# Nanobody mutations against acyl carrier protein

Our target is acyl carrier protein from Pseudomonadota: MSTLQTIQRMIGEQFELKLEDLVPDATLESLGLDSLSVIEFMFNIEDEFKIKLSNELLENIKTLQDVVNIIDKQVAEQHGKAE

Our starting nanobody, numbered sequentially along its chain, is: QVQLVESGGGLVQAGGSLRLSCAASGRGFIYPRMGWYRQAPGKQRELVAAITYSGYPRYGDFVKGRFTISRGNAKNTVYLQMNSLSVEDTAVYYCAARAIPPGFTIGSYGLIKTYWGQGTQVTVSS

Backbone model:
Amino acid sequence: MSTLQTIQRMIGEQFELKLEDLVPDATLESLGLDSLSVIEFMFNIEDEFKIKLSNELLENIKTLQDVVNIIDKQVAEQHGKAE
Amino acid sequence: QVQLVESGGGLVQAGGSLRLSCAASGRGFIYPRMGWYRQAPGKQRELVAAITYSGYPRYGDFVKGRFTISRGNAKNTVYLQMNSLSVEDTAVYYCAARAIPPGFTIGSYGLIKTYWGQGTQVTVSS
Repeated sequence: MSTLQTIQRMIGEQFELKLEDLVPDATLESLGLDSLSVIEFMFNIEDEFKIKLSNELLENIKTLQDVVNIIDKQVAEQHGKAE
Repeated sequence: QVQLVESGGGLVQAGGSLRLSCAASGRGFIYPRMGWYRQAPGKQRELVAAITYSGYPRYGDFVKGRFTISRGNAKNTVYLQMNSLSVEDTAVYYCAARAIPPGFTIGSYGLIKTYWGQGTQVTVSS
């Protein structure tokens, strides 16, 4: 499953949203997520992808695609250590 | 600051049930995530179940519908109903919570700490 598909499943299940509304350029705000909801979702992302997220990474998130891009980058950086 | 107090562990025969509970004691804190992890001897600590403030649950794959997590937000208490227990469920079970202090914003996300209980032993005999 792609990162986008995984995120769409997680948001749809967690917040009871329809997949058809979870387009990549949809903003978290337009989906009705307040700050607490975003925090709860980000904790579930950390668990799902086994990554750590920081406030600097989250400050610039607006859309679902932004979330996907951050996850892919953090998975690569945190799981793919060079040695 | 925040303390987590577990109860409900013990010895049970295979096929039996236990109910764990855990209360968080932080004045003015909100707990966007509460849950349970377990660790058997020689194994890594693993997620059993977690639940959001709004009540959305998440379970580890090994749970397979046998456990149910719930929470009471008025007393910041999380519960784990464990049914159909087997010897493979023998472990120390740890309550865990993420805690938001008063005045939190998304910019403080990295400051949200995970608090852990002391653990309660669950032993399943055959």

Every structure and binding outcome here is a prediction, with no experimental measurement behind it.

## Arg98Tyr

We begin with Arg98Tyr in CDR3, a poorer predicted binder than the starting design. The original arginine lies against the target's Phe43 and forms a salt bridge with its Glu46. With tyrosine, the complex cannot be modelled reliably, so we have no new contacts to inspect. A rigid, neutral ring may be a poor substitute for a flexible, positive chain near a glutamate. The starting design remains the current lead.

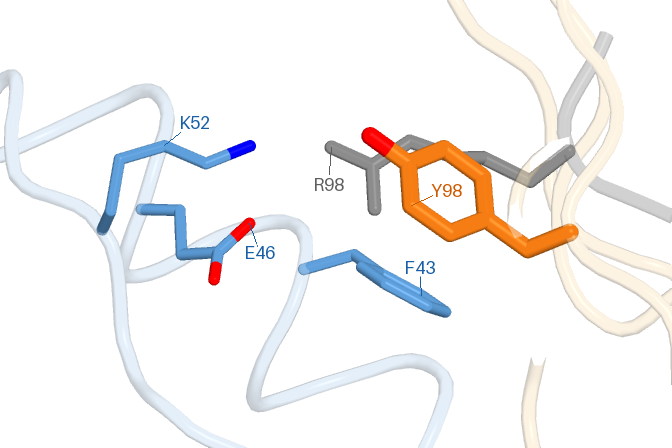
Arg98Tyr beside target Phe43, Glu46 and Lys52, with the old side chain in gray, the new one in orange and target residues in blue. Throughout, dashed lines are the polar contacts of just the one model drawn; the discussion ignores those that don't recur across predictions.

## Ile100Thr

Ile100Thr, also in CDR3, is predicted to be tolerated, leaving things about level. Isoleucine only grazes target Leu36 and Ile39, and threonine makes no lasting contact, so there seems little to lose here. Elsewhere, binder Phe104 picks up target Leu36 and binder Ile106 picks up target Leu58, while binder Tyr56 loses its hydrogen bond to target Glu13. We do not carry the mutation forward.

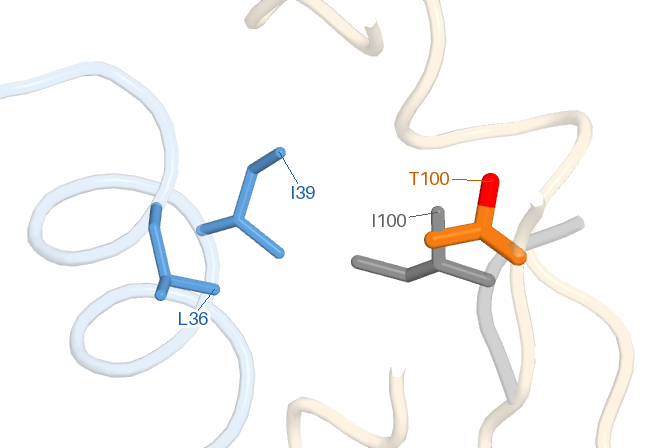
Ile100Thr with target Leu36 and Ile39.

## Tyr53Leu/Ile100Tyr

The pair Tyr53Leu/Ile100Tyr is expected to reduce affinity. In the current lead, Tyr53 of CDR2 rests on target Leu36 and uses its backbone to hydrogen-bond to target Glu40, while Ile100 sits at the fringe of the interface. The mutant has no dependable bound structure. Losing a ring at 53 or adding one at 100 could be responsible, and neither mutation is kept.

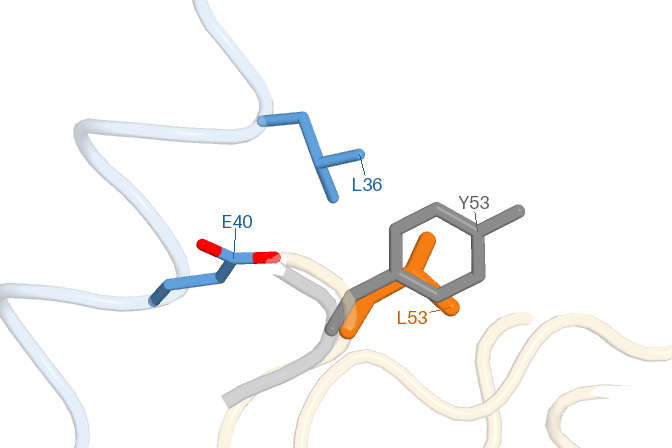
Tyr53Leu with target Leu36 and Glu40.

## Tyr56Phe/Ile112Leu

Next comes Tyr56Phe/Ile112Leu, which is predicted to be harmful. Tyr56 in CDR2 lies along target Glu13 and Gln14, hydrogen-bonding to the former, and Ile112 in CDR3 touches target Phe43. One mutation removes a hydroxyl and the other moves a branch point. Both are chemically conservative, yet together they leave the nanobody's placement uncertain. We cannot divide the blame, and the current lead stands.

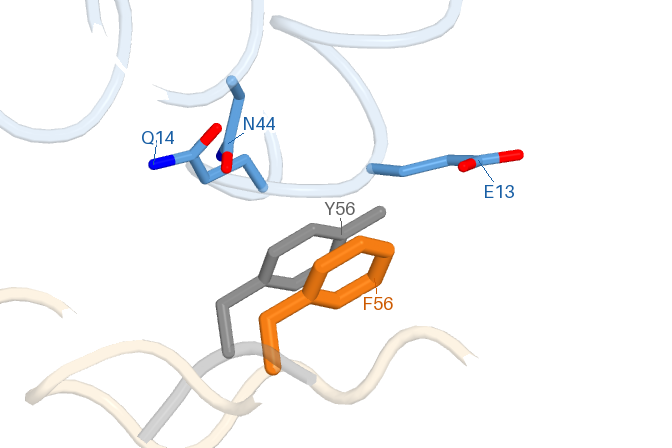
Tyr56Phe with target Glu13, Gln14 and Asn44.

## Tyr56Val

With Tyr56Val alone, the modelled interaction gets weaker, and no convincing complex emerges. Valine is short and branched, with no group to replace the hydrogen bond to target Glu13. It probably also lacks the reach to cover target Glu13 and Gln14 as the ring does. Tyrosine stays.

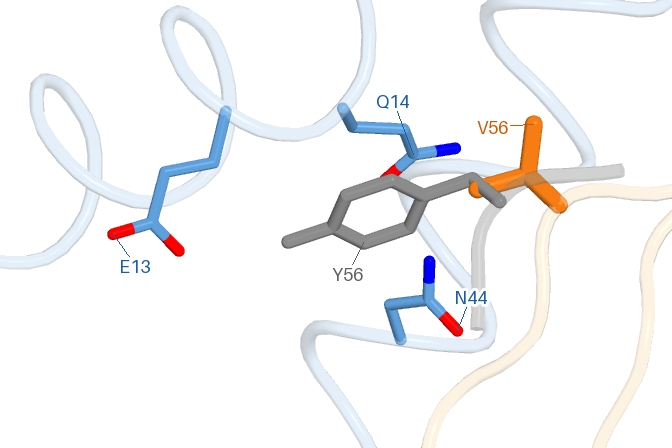
Tyr56Val beside target Glu13, Gln14 and Asn44.

## Arg98Lys/Ile106Leu

The CDR3 mutant Arg98Lys/Ile106Leu is a better predicted binder and becomes the current lead. Lys98 still lies against target Phe43, although the salt bridge to target Glu46 is gone. Leu106 keeps the contact with target Ile39 and adds its neighbor Val38.

Leucine branches farther from the backbone than isoleucine, which may suit this hydrophobic stretch of helix. Because the mutations arrive together, we cannot credit either alone. We can say that the design manages without that salt bridge.

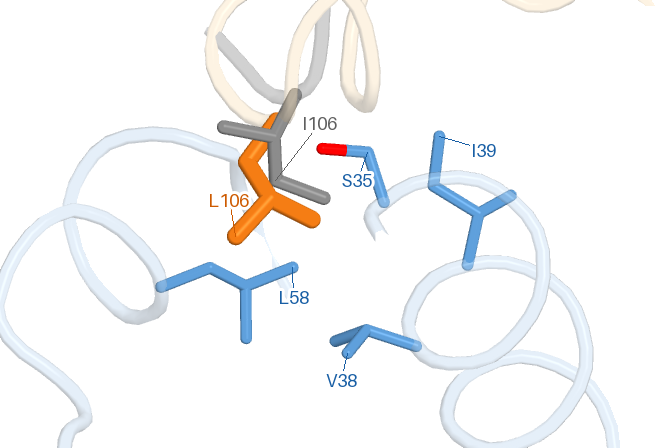
Ile106Leu with target Ser35, Val38, Ile39 and Leu58.

## Tyr56Asn

On this new background, Tyr56Asn is predicted to be severely damaging and is dropped. Tyrosine offers target Glu13 and Gln14 a broad surface, along with its hydrogen bond to Glu13; with asparagine, the binding arrangement is unresolved. An amide can form hydrogen bonds too, so that ability appears insufficient without the ring's size and reach.

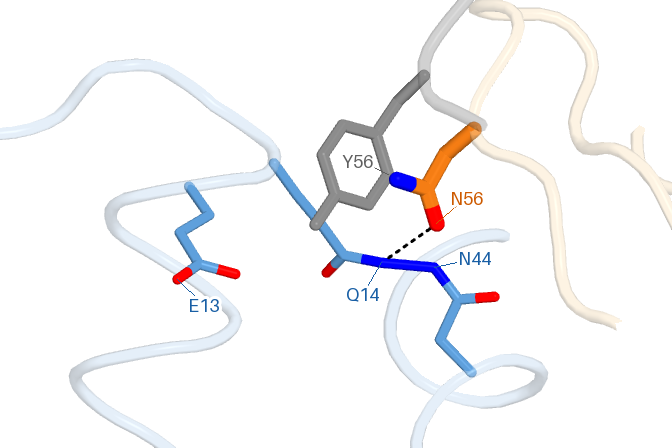
Tyr56Asn near target Glu13, Gln14 and Asn44.

## Tyr56Asp

Tyr56Asp gives a poorer predicted binder, so the current lead holds. Again we lose the ring lying on target Glu13 and Gln14, and again no trustworthy structure results. You might suspect repulsion from Glu13, but neutral asparagine fares even worse. The missing ring is the simpler shared explanation.

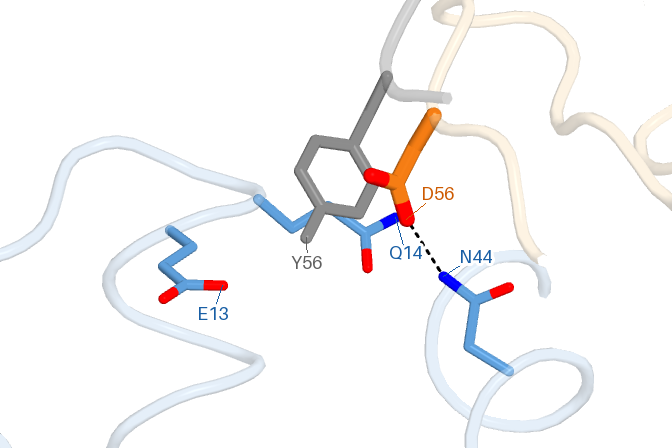
Tyr56Asp with target Glu13, Gln14 and Asn44.

## Lys98Thr

Back in CDR3, Lys98Thr is expected to reduce affinity sharply. Lysine reaches target Phe43, whereas the threonine mutant cannot be placed on the target with any assurance. Threonine is probably too short, and it also removes a positive charge facing an acidic surface. Taken with the earlier tyrosine, this suggests a preference for a long, flexible, basic side chain. We keep lysine.

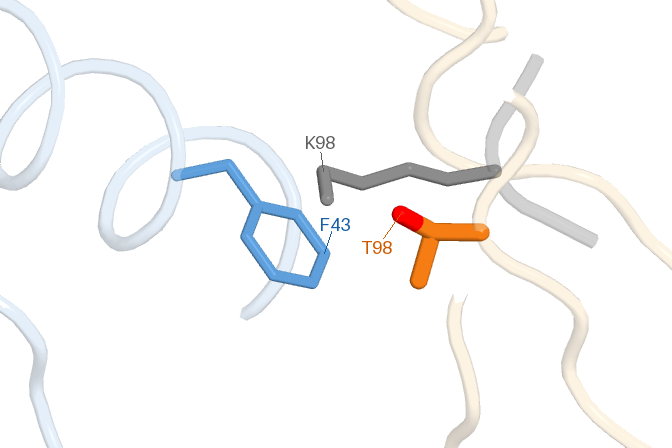
Lys98Thr beside target Phe43.

## Phe104Val/Ile112Leu

Phe104Val/Ile112Leu is predicted to be harmful and is left behind. In the current lead's CDR3, Phe104 touches target Ser35, Leu36 and Ile39, and Ile112 touches target Ile39 and Phe43. Shrinking one and reshaping the other could loosen this largely hydrophobic packing, though we have no reliable mutant structure to check. Ile112Leu has now appeared in two unfavorable pairs, which makes it a suspect without isolating its effect.

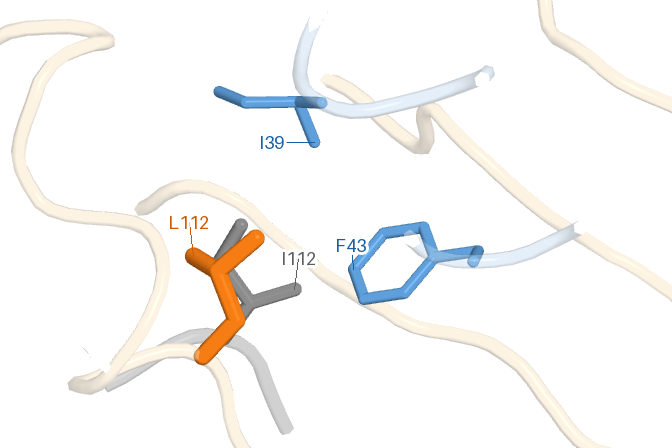
Ile112Leu with target Ile39 and Phe43.

## Arg58Tyr

Arg58Tyr, in CDR2, is expected to enhance affinity, and it joins the current lead. Arginine lies against target Asp47 and Glu48 and forms a salt bridge with the latter. Tyrosine still touches both, extends to target Asn44, and hydrogen-bonds to the backbone and side chain of Glu48. In addition, binder Arg33 in CDR1 gains a hydrogen bond to target Asn44, and the binder's framework residue Leu47 meets target Asp47.

Notice that we give up a positive charge beside acidic residues. A well-placed ring and hydroxyl apparently fit this helix end better than the exposed ion pair does.

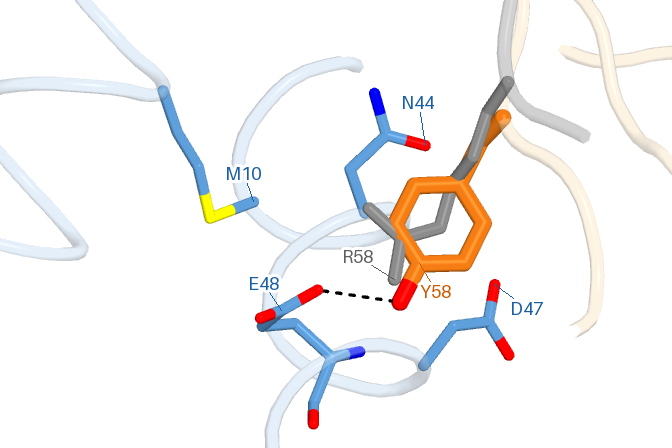
Arg58Tyr with target Met10, Asn44, Asp47 and Glu48.

## Tyr58Val/Ser108Asp

With Tyr58Val/Ser108Asp, the modelled interaction weakens. Val58 loses tyrosine's hydrogen bonds and merely brushes target Asn44, and binder Leu47 parts from target Asp47. In CDR3, Ser108 has only a glancing contact with target Asn55, and aspartate finds no stable partner. The losses around position 58 look the likelier cause, although extra negative charge near an acidic target may contribute. Neither mutation is retained.

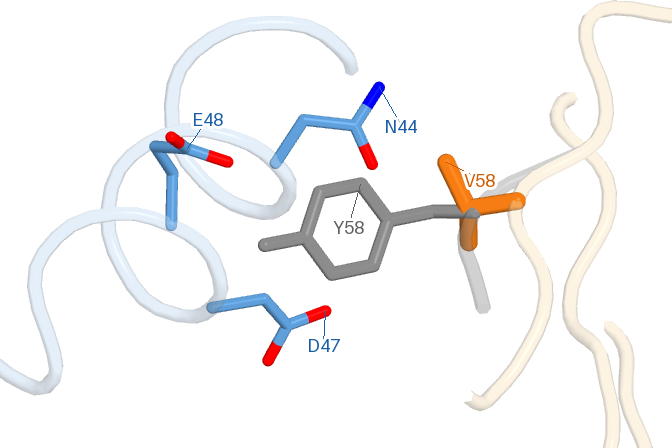
Tyr58Val with target Asn44, Asp47 and Glu48.

## Tyr56Ser/Tyr109Phe

Tyr56Ser/Tyr109Phe is a far poorer predicted binder, with no credible bound arrangement, and we set it aside. In the current lead, Tyr109 of CDR3 nestles among target Ile39, Met42, Phe43, Leu53 and Leu58 and hydrogen-bonds to target Glu46. Phenylalanine keeps the ring but lacks the hydroxyl. Meanwhile, serine removes the ring that covers target Glu13 and Gln14. Other small residues at 56 are already unfavorable on their own, so this mutant cannot tell us what the Tyr109 hydroxyl is worth.

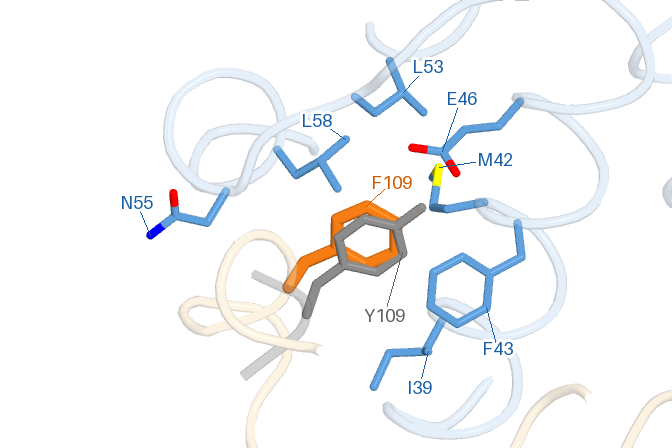
Tyr109Phe among target Ile39, Met42, Phe43, Glu46, Leu53, Asn55 and Leu58.

## Thr52Leu/Tyr58Arg

The CDR2 pair Thr52Leu/Tyr58Arg is predicted to be very damaging. Leu52 keeps threonine's contact with target Glu40 and adds target Gln14. Arg58 recovers its salt bridge to target Glu48 but gives up tyrosine's packing and hydrogen bonds. The links from binder Arg33 to target Asn44 and from binder Leu47 to target Asp47 go too.

There are gains elsewhere: binder Pro32 meets target Ile39 and Phe43, and binder Tyr53 meets target Leu36. Evidently they do not compensate. Undoing Arg58Tyr plausibly explains part of the drop, while leucine's share is unknown. The current lead is unchanged.

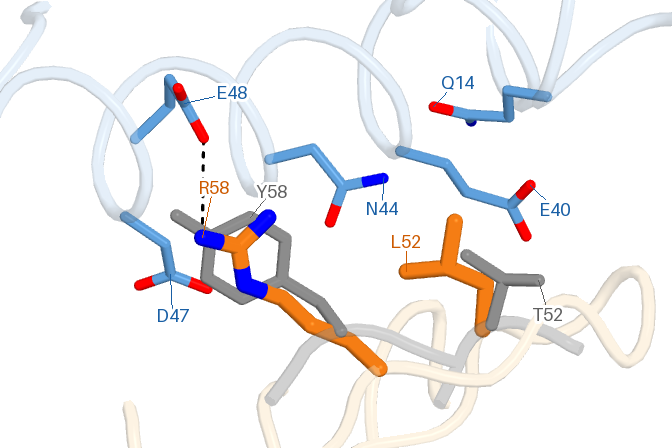
Tyr58Arg and Thr52Leu with target Gln14, Glu40, Asn44, Asp47 and Glu48.

## Ile112Arg

Ile112Arg makes the modelled interaction much weaker. Isoleucine sits against target Ile39 and Phe43, and with arginine we get no well-defined complex. Although the target is acidic overall, this patch is hydrophobic, and burying a long, charged side chain there is probably costly. Isoleucine stays.

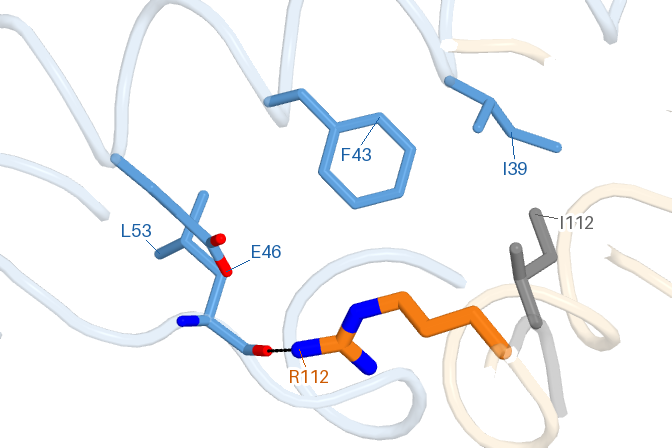
Ile112Arg with target Ile39, Phe43, Glu46 and Leu53.

## Tyr53Ile/Tyr56Phe/Phe104Val

Tyr53Ile/Tyr56Phe/Phe104Val is predicted to be advantageous, and all three mutations enter the current lead. Just before this change, Tyr53 offers only its backbone hydrogen bond to target Glu40; isoleucine preserves that and adds hydrophobic contact with target Leu36. Phe56 loses the hydrogen bond to target Glu13 but still lies along Glu13 and Gln14. Phe104 by now has no persistent contact, and valine just skims target Ser35 and Ile39.

The Leu36 contact is a plausible source of the gain, though no mutant isolates it. Recall that Tyr56Phe and Phe104Val each fared badly alongside Ile112Leu. That partner may have been the problem, or the changed background may matter.

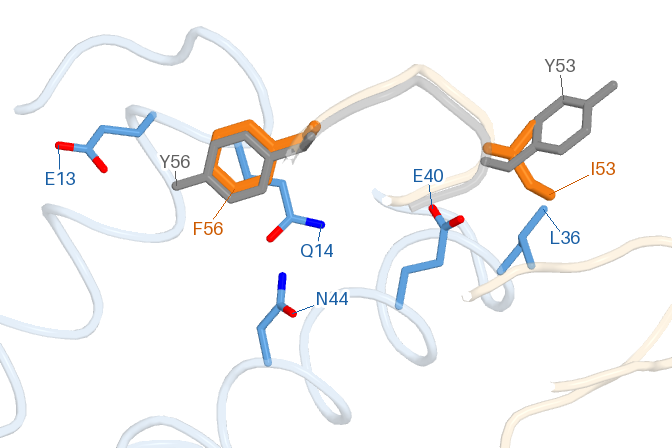
Tyr56Phe and Tyr53Ile with target Glu13, Gln14, Leu36, Glu40 and Asn44.

## Lys98Tyr/Val104Met/Gly110Tyr

In CDR3, Lys98Tyr/Val104Met/Gly110Tyr is expected to reduce affinity greatly and is not adopted. In the current lead, Lys98 rests on target Phe43, Val104 lightly touches target Ser35 and Ile39, and Gly110 grazes target Asn55. The mutant's structure is too uncertain to interpret. Tyrosine at 98 has already been unfavorable alone, and replacing a glycine with a bulky ring may distort the loop, but any of the three mutations could contribute.

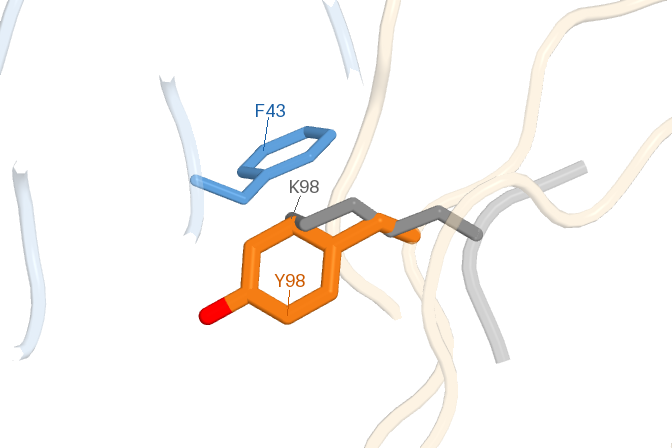
Lys98Tyr beside target Phe43.

## Phe56Thr

Phe56Thr yields a much poorer predicted binder, so phenylalanine stays. The ring spans target Glu13 and Gln14, whereas threonine reaches only Gln14. Phenylalanine has no side-chain hydrogen bond to lose, which strengthens our inference that this position depends on a broad aromatic surface.

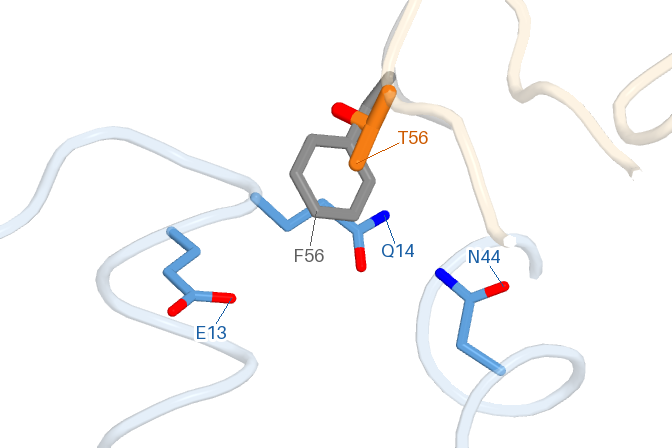
Phe56Thr with target Glu13, Gln14 and Asn44.

## Tyr53Ile/Tyr56Phe/Arg58Tyr/Arg98Lys/Phe104Val/Ile106Leu

These six mutations make up our best design overall. It is a far better predicted binder than the starting nanobody, and its interface is modelled with moderate confidence.

Its sequence is: QVQLVESGGGLVQAGGSLRLSCAASGRGFIYPRMGWYRQAPGKQRELVAAITISGFPYYGDFVKGRFTISRGNAKNTVYLQMNSLSVEDTAVYYCAAKAIPPGVTLGSYGLIKTYWGQGTQVTVSS

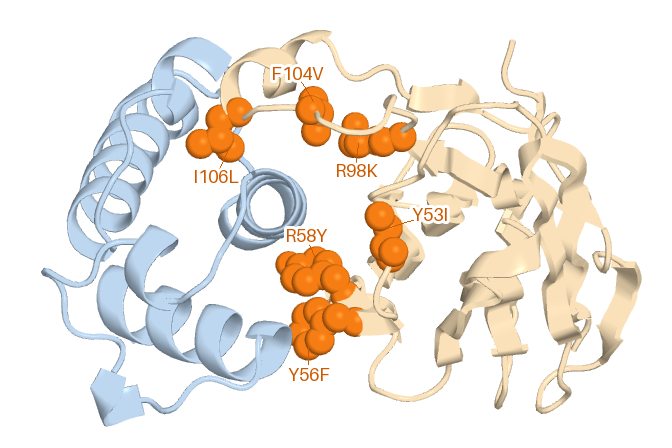
The whole final complex, with the target in pale blue, the binder in pale orange and side chains that differ from the start as orange spheres.

So what does this target want? The predictions favor hydrophobic cover for its helix face at Leu36, Val38, Ile39 and Phe43. Binder Ile30 and Ile53 meet target Leu36, binder Leu106 meets target Val38, and binder Ile112 meets target Ile39 and Phe43. Binder position 98, also against target Phe43, does best with a long, basic side chain. Binder Tyr109 fits between this helix and the target's Leu53 to Leu58 stretch, hydrogen-bonding to target Glu46, though it is never varied alone.

In CDR2, the predictions favor aromatic rings: phenylalanine or tyrosine at 56 against target Glu13 and Gln14, and tyrosine at 58 against target Asn44, Asp47 and Glu48. Further polar support in the model comes from binder Arg33, which pairs with target Asp47 and Asn44, and from the backbones of binder Ile53 and Gly107, which bond to target Glu40 and Asn55 respectively. Binder positions 100 and 104 appear more peripheral.

The predictions argue against small side chains at binder position 56, threonine or tyrosine at 98, and arginine at 112, where even leucine is suspect. They also caution against choosing a positive charge simply because the target is acidic: at position 58, they favor a neutral ring that both packs and hydrogen-bonds.